# Fitting a helical minibinder to a PD(D/E)XK endonuclease domain

How do you cover a greasy patch that has charges around its rim? The site on this PD(D/E)XK endonuclease domain-containing protein is a largely hydrophobic helix flanked by loops carrying aspartates and an arginine. A binder has to bury the nonpolar surface without stranding the polar groups beside it.

The target sequence: MAHETAKVGAVSEQLAVAILMANGWDVNIPVAVEAYDLIAEDPEDKRLKRIQVKTVKVRKDAGNKGQLVIKGVKSSGKVYTEDEAHYLAGLYGTYLFLVPNTGQTEYAAKDATQACKKWRTLTLDKRN

The starting minibinder, 93 residues long: SISRAVAEAVERARDIVESSRSLPEAAARLIRFFREARRRYLRENAEELSSRRIYRRARRRLTELFIALGILVLTEVGYDDIEKIARLLSELQ

Computed backbone of the complex, before any changes:
Amino acid sequence: MAHETAKVGAVSEQLAVAILMANGWDVNIPVAVEAYDLIAEDPEDKRLKRIQVKTVKVRKDAGNKGQLVIKGVKSSGKVYTEDEAHYLAGLYGTYLFLVPNTGQTEYAAKDATQACKKWRTLTLDKRN
Amino acid sequence: SISRAVAEAVERARDIVESSRSLPEAAARLIRFFREARRRYLRENAEELSSRRIYRRARRRLTELFIALGILVLTEVGYDDIEKIARLLSELQ
Repeated sequence: MAHETAKVGAVSEQLAVAILMANGWDVNIPVAVEAYDLIAEDPEDKRLKRIQVKTVKVRKDAGNKGQLVIKGVKSSGKVYTEDEAHYLAGLYGTYLFLVPNTGQTEYAAKDATQACKKWRTLTLDKRN
Repeated sequence: SISRAVAEAVERARDIVESSRSLPEAAARLIRFFREARRRYLRENAEELSSRRIYRRARRRLTELFIALGILVLTEVGYDDIEKIARLLSELQ
């Protein structure tokens, strides 16, 4: 049987791919060796981008309650280098935040409103 | 391409869920539409899908993505039971 984490991950990857496709990205690279590792053609510049799919986490600690966080680390704890991923794609409900990878361990926004302002945001609506 | 097939299905999928009165109705209508869209894609790309193995992979991939699109459009209009939605849409498989 599939591990609970692996099962959730597979669904999240397919949701992210569908959102990318709905926004004109050409995601036609065969299944990557590692889950969540996508190669897709960006409609804005027609260049291939390496994208790592992540689930957005919401902080609960008192000082940062409600903050949206996208982790920039692999399961090993090491960061994705700029050569390994152009974007970290944070899935939040039906929104996909494309965060430029700058080698950080995490990327944060105060709330969803700030996330939409600071990061390229893809939805099912036609706008890109 | 599969990317184009998914992109082209978005507006109709959204129209279906927005005009449906319940989750079971929306799911049934989405499944019928996705089956037709999948059949069209496989027929129109038959030359590129020349082996049984390649055909099955394309069918499976497109099925997974149509289910994902269905989850997204149903969630967008307010249905929040993702497990139930996925179960209903799994009939597409």

Every structure and every effect on binding described here is computed by a structure prediction model, not measured.

The binder uses its first and third helices. On helix 1, S3 hydrogen-bonds to the target's D26 and V27 backbone, while V6 and V10 cover the target's M21 and A22. Helix 3 lays L65, A68, L69, I71 and L72 across the hydrophobic patch. This design is our first lead, and each variant is made from, and compared with, the current lead.

## Design 1: I2->L + A7->I

The I2->L + A7->I variant is predicted to be a much weaker binder than the current lead. Both helix 1 positions originally just graze the target's M21. Now the binder shifts: L2 brushes the target's I29, I7 finds no lasting partner, and binder S3 and V6 lose their holds on target D26 and M21, respectively. Extra bulk at position 7 may be hard to accommodate.

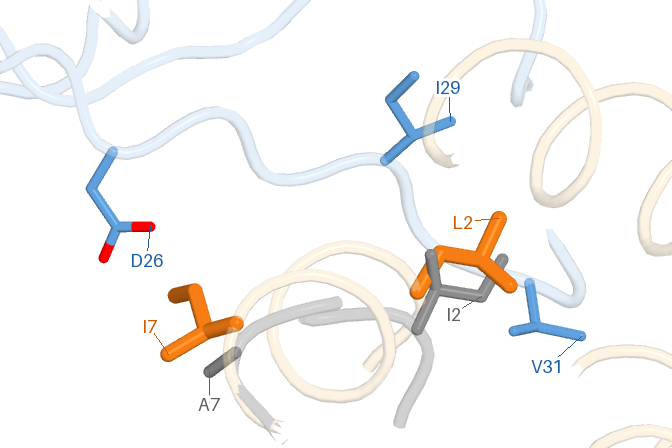
I2->L + A7->I near target D26, I29 and V31, with the old binder laid onto the new pose, old side chains in gray, new ones in orange and target residues in blue. Here and below, any dashes link polar atoms that lie close in one sampled model; some don't hold up in repeat predictions, and the text doesn't count them.

## Design 2: L65->N

With L65->N, modelled engagement of the target wanes sharply. The leucine on helix 3 rests against the target's V17 and M21, whereas the asparagine variant cannot be placed reliably at all. A polar amide is probably a poor cover for these greasy side chains. We keep leucine.

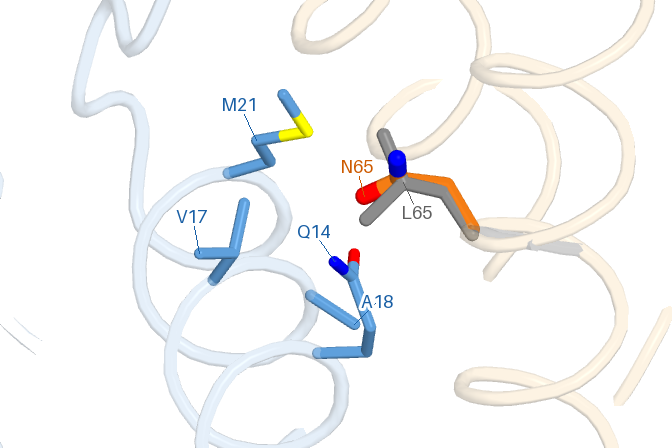
L65->N laid onto the earlier pose, beside target Q14, V17, A18 and M21.

## Design 3: S3->F + L72->M

Once S3->F + L72->M is made, the predicted interaction is badly undermined, and no convincing pose emerges. Phenylalanine has no hydroxyl to replace serine's hydrogen bonding, and flexible methionine may fit less well where L72 nestles among the target's L15, I19, T94 and L124. Either could be responsible.

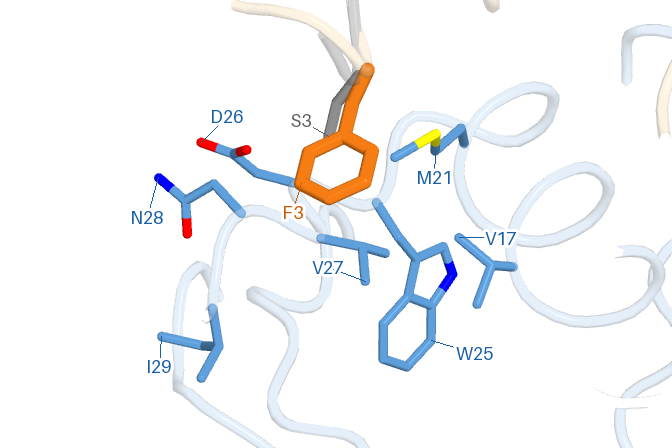
S3->F laid onto the earlier pose, with target M21, D26, V27 and their neighbours.

## Design 4: I2->L + V6->I

According to the structural model, I2->L + V6->I decreases binding. L2 now leans on the target's I29, and I6 covers M21 as valine did. Despite some new contacts elsewhere, binder S3 and R61 lose their hydrogen bonds to target D26 and Q14, and binder T75 leaves target T94. The added packing apparently does not repay those losses.

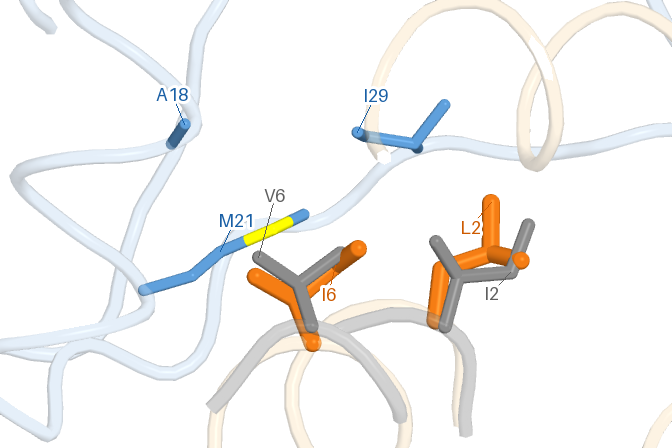
V6->I + I2->L with target A18, M21 and I29.

## Design 5: L72->F + E76->D

The L72->F + E76->D variant is expected to bind far more weakly than the current lead, and its position on the target is uncertain. A rigid ring may crowd the hollow that L72 fills. Shortening binder E76, meanwhile, retains a negative charge at a position close to the target's D125.

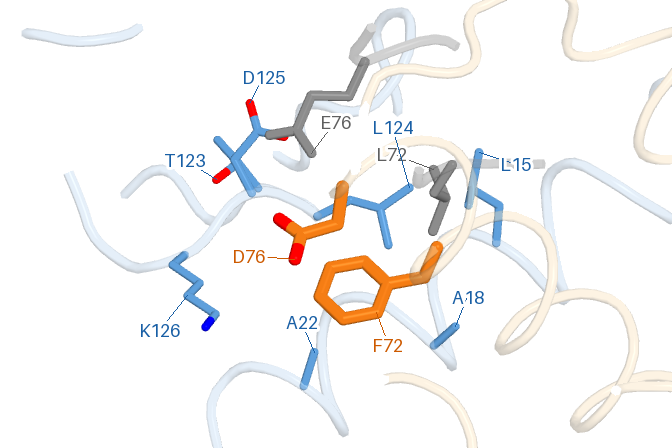
L72->F + E76->D with target L15, A18, A22, L124 and D125.

## Design 6: R14->L + L65->I

Predicted engagement intensifies with R14->L + L65->I. On helix 1, position 14 gives up a salt bridge with the target's D125 for a light touch on L124. On helix 3, I65 keeps the target's V17 and M21 and adds A18, while binder E76 gains a hydrogen bond to target T94.

Fuller coverage of the target helix is a plausible explanation, though the mutations are not tested separately. Both carry forward into the new lead.

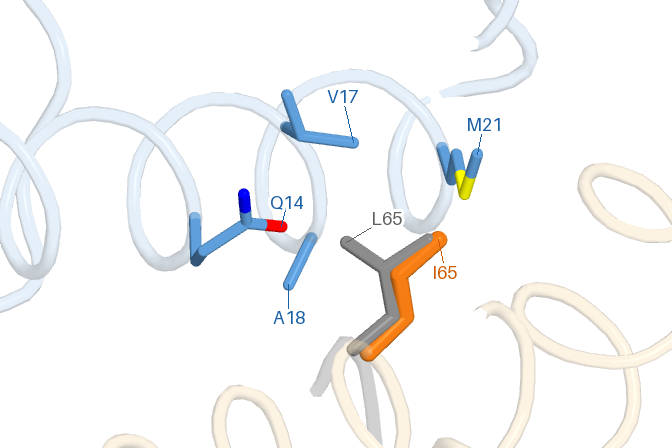
L65->I with target Q14, V17, A18 and M21.

## Design 7: I2->W + V6->A + R61->P

With I2->W + V6->A + R61->P in place, the modelled interaction is severely undermined, leaving no dependable pose. Tryptophan adds bulk near the target's M21, while alanine trims away packing against it. Proline removes the arginine that reaches target Q14 and I29, and may also distort helix 3.

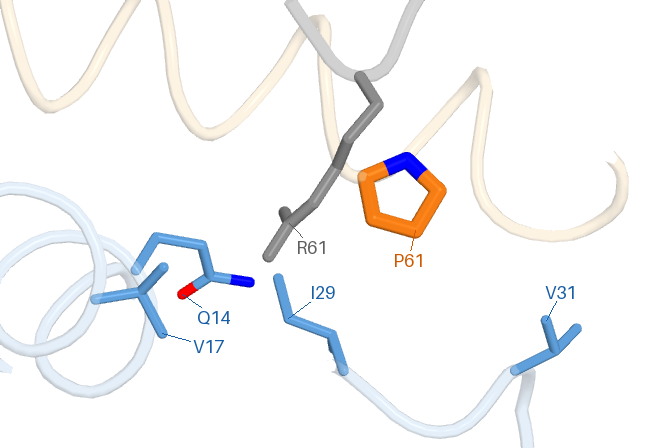
R61->P with target Q14, V17, I29 and V31.

## Design 8: E64->S + V73->A + T75->E

In the model, E64->S + V73->A + T75->E increases binding. On helix 3, S64 skims the target's Q14 where glutamate had no regular contact, and A73 grazes L124 as valine did. E75 extends threonine's contact with target T94 to G93.

Binder V10 and L69 also settle against target L124, and binder L14 against D125. The smaller side chains may let the helices seat better, but the credit is shared. This becomes the current lead.

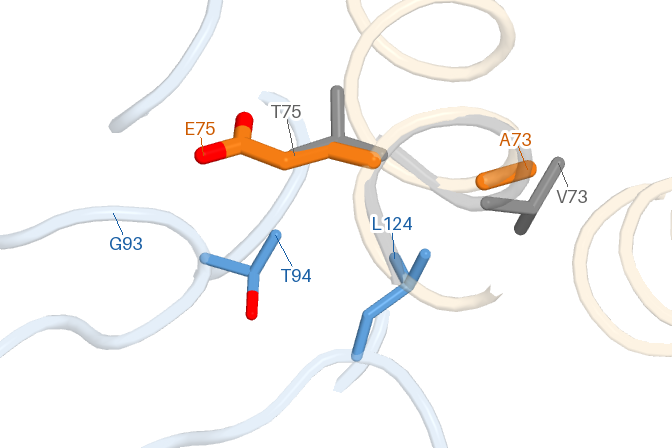
T75->E + V73->A with target G93, T94 and L124.

## Design 9: S1->F + L69->Y + I71->L

The S1->F + L69->Y + I71->L variant is a far weaker predicted binder, with no clear docking position. In the lead, the terminal S1 lies near the target's D26, L69 meets L124, and I71 meets L15. Tyrosine's large, polar-tipped ring could be awkward against a leucine, but the other mutations may contribute too.

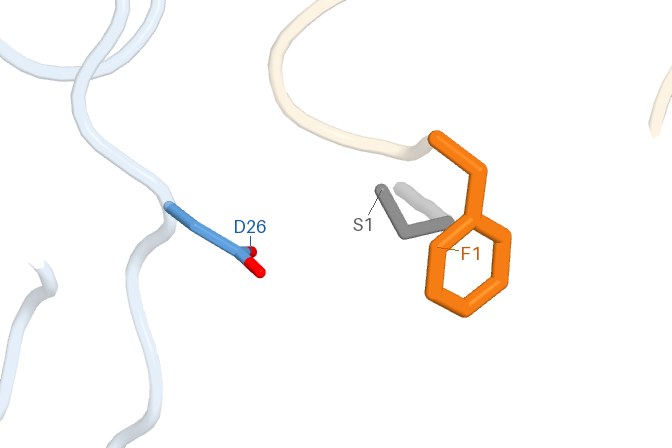
S1->F laid onto the earlier pose, next to target D26.

## Design 10: R61->W + E75->M + E76->Y

Computed engagement persists essentially unchanged with R61->W + E75->M + E76->Y. W61 still meets the target's I29, and M75 still meets G93 and T94. Y76 removes a like-charge pairing with target D125 and hydrogen-bonds to it instead, but gives up glutamate's bond to T94. The gains and losses may cancel, and the lead stays.

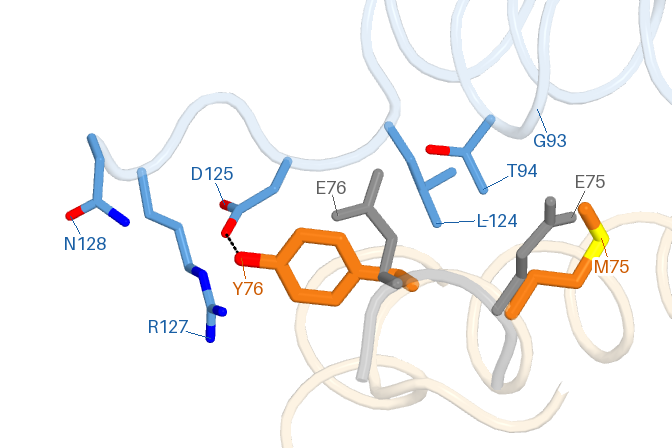
E76->Y + E75->M with target G93, T94, L124, D125 and R127.

## Design 11: S1->K + L14->K

Making S1->K + L14->K greatly undermines the predicted interaction. Lysines might seem natural partners for the target's D26 and D125, yet neither holds a contact. The binder moves, losing L14's packing against target D125 and R127 and the salt bridge from binder D15 to R127. Placing opposite charges nearby does not guarantee that they pair.

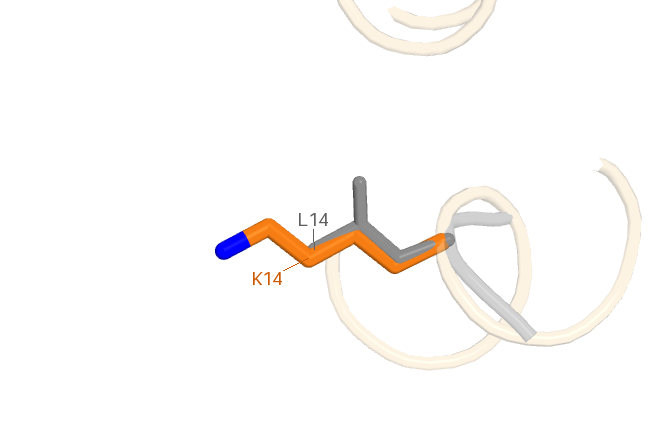
L14->K with the old binder laid onto the new pose, and no target residue near enough to draw.

## Design 12: A7->L + L69->E + E75->L

The model has A7->L + L69->E + E75->L decreasing binding steeply, and the binder docks differently. L7 loses alanine's light contact with the target's M21. Position 69 moves from target L124 to M21, and position 75 from G93 and T94 to L124. The cost of burying a carboxylate at 69 could help drive this rearrangement.

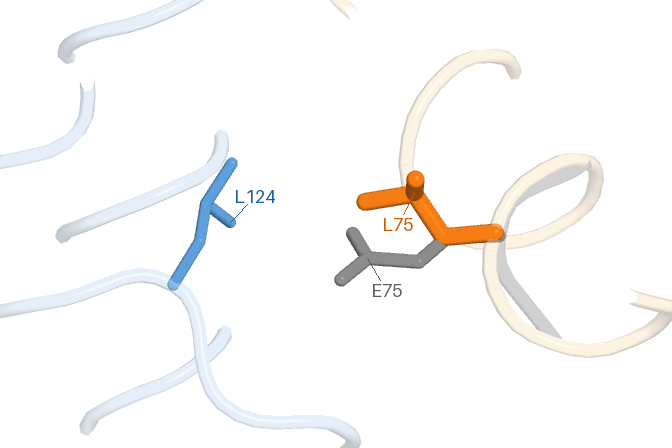
E75->L near target L124, with the old binder laid onto the new pose.

## Design 13: L14->I + A68->V

The L14->I + A68->V variant should, by prediction, bind much more weakly, and the model cannot settle on a pose. Both mutations put a branch next to the helix backbone. That may spoil the fit of position 14 against the target's D125 and R127, or crowd the spot where A68 meets target Q14 and L15.

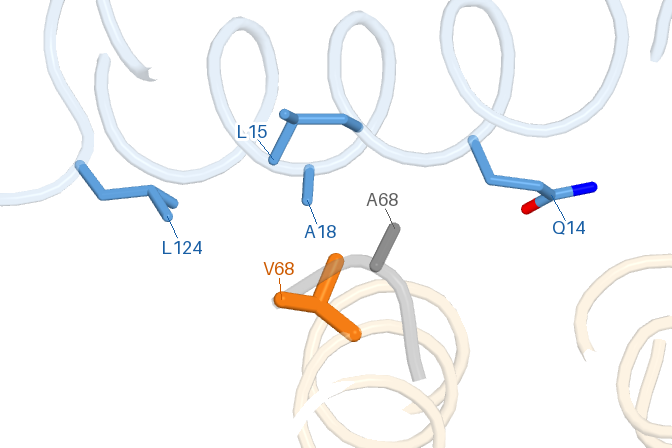
A68->V with target Q14, L15, A18 and L124.

## Design 14: A7->H

Modelled engagement wanes with A7->H. Alanine only grazes the target's M21, whereas histidine hydrogen-bonds to the backbone of M21 and A22 and touches G24. Binder S64 also gains a hydrogen bond to target Q14. These added contacts do not explain the decline, and alanine stays.

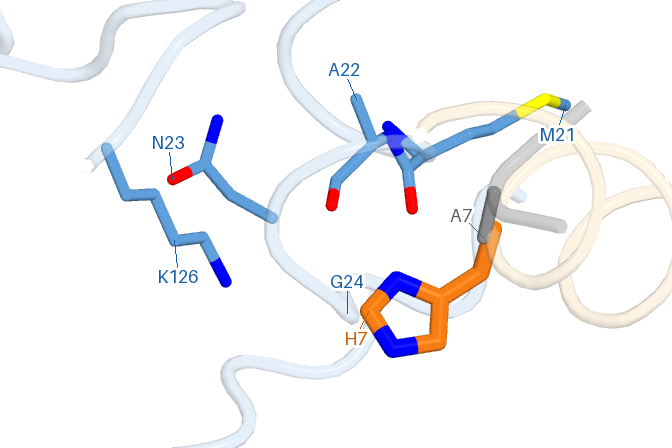
A7->H with target M21, A22, N23, G24 and K126.

## Design 15: A7->P + L14->Q + A68->E

After A7->P + L14->Q + A68->E, the computed interaction is heavily undermined and the pose is unresolved. Proline may kink helix 1, and glutamine replaces leucine's nonpolar surface beside the target's R127. Glutamate brings both bulk and charge to the close contact with target Q14 and L15.

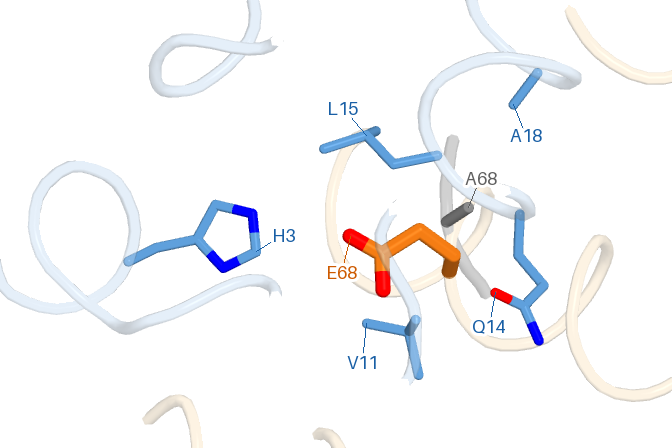
A68->E with target H3, V11, Q14, L15 and A18.

## Design 16: R61->Q

According to the model, R61->Q increases binding. Glutamine on helix 3 keeps arginine's contact with the target's I29, and binder I2 now rests against I29 too. Arginine makes no salt bridge here, so a shorter, neutral side chain may give up little while letting helix 1 settle in. This is the new lead.

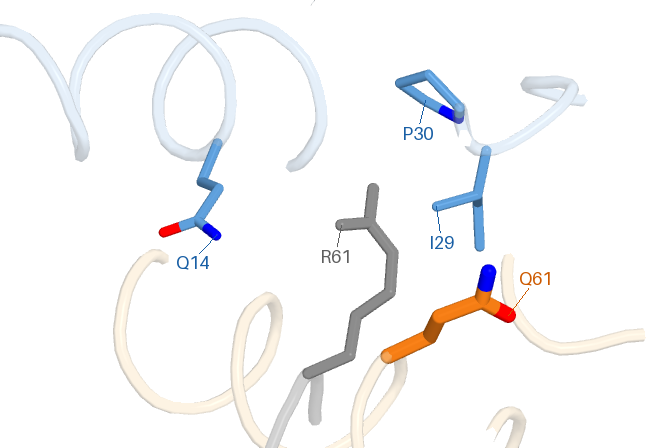
R61->Q with target Q14, I29 and P30.

## Design 17: S3->N + A7->V + D15->L

The S3->N + A7->V + D15->L variant is predicted to be much weaker than the current lead. N3 reproduces serine's hydrogen bonds, and V7 grazes the target's M21 as alanine did. Binder L15, however, cannot make aspartate's salt bridge to target R127, and binder E76 slips off target L124. The missing bridge is a suspect, as is bulk at position 7.

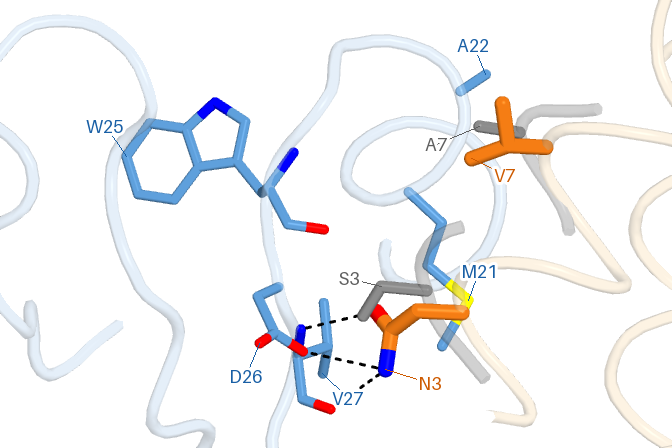
S3->N + A7->V with target M21, A22, W25, D26 and V27.

## Design 18: S3->R + L14->F + E76->P

Expected engagement falls off sharply with S3->R + L14->F + E76->P. R3 forms a salt bridge with the target's D26 but loses the hydrogen bond to the V27 backbone. F14 turns from target D125 and R127 toward L124 and K126. P76 abandons target T94 and L124 and may disturb helix 3. Binder V10 and L69 also lose packing, so the new bridge seems poor compensation.

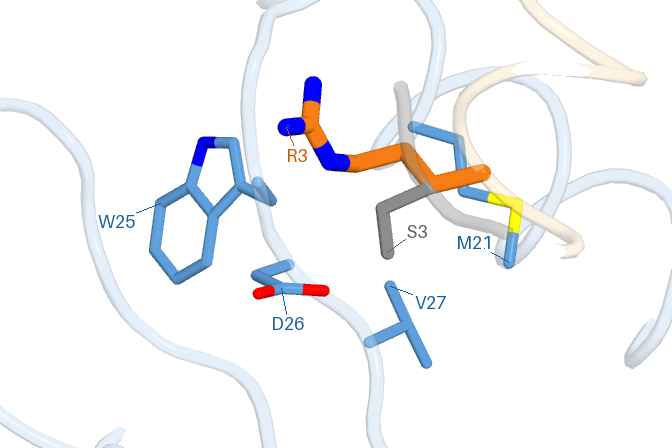
S3->R with target M21, W25, D26 and V27.

## The best design

Design 16 is the best overall, with a confidently modelled interface and far stronger predicted binding than the start. It carries R14->L + R61->Q + E64->S + L65->I + V73->A + T75->E.

Its sequence: SISRAVAEAVERALDIVESSRSLPEAAARLIRFFREARRRYLRENAEELSSRRIYRRARRQLTSIFIALGILALEEVGYDDIEKIARLLSELQ

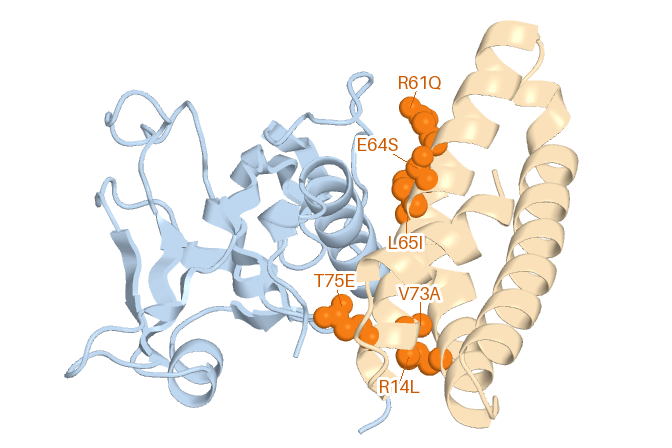
The final complex, with the target in pale blue, the binder in pale orange and side chains that differ from the start as orange spheres.

## What this target wants

The predictions favor a closely fitted aliphatic core on helix 3. Binder I65 covers target V17, A18, M21 and I29; little A68 sits against Q14 and L15; and L69, I71 and L72 cover the stretch from L15 to L124. At the edges, they favor neutral glutamine at 61 and accept either glutamate or methionine at 75, and either glutamate or tyrosine at 76, in the combinations tried.

On helix 1, the favored arrangement is a small hydrogen-bonding serine at 3 for target D26 and V27, valines at 6 and 10, and alanine at 7. Binder L14 lies against target D125 and R127, with binder D15 and E18 pairing with that arginine.

The predictions argue against polar residues in the core, aromatic rings at 69 or 72, larger side chains at 7 or 68, and prolines in either helix. Most of these warnings come from combined mutations, and only asparagine at 65 and histidine at 7 are tested alone. Overall, the model favors a snug fit over simply adding hydrogen bonds or salt bridges.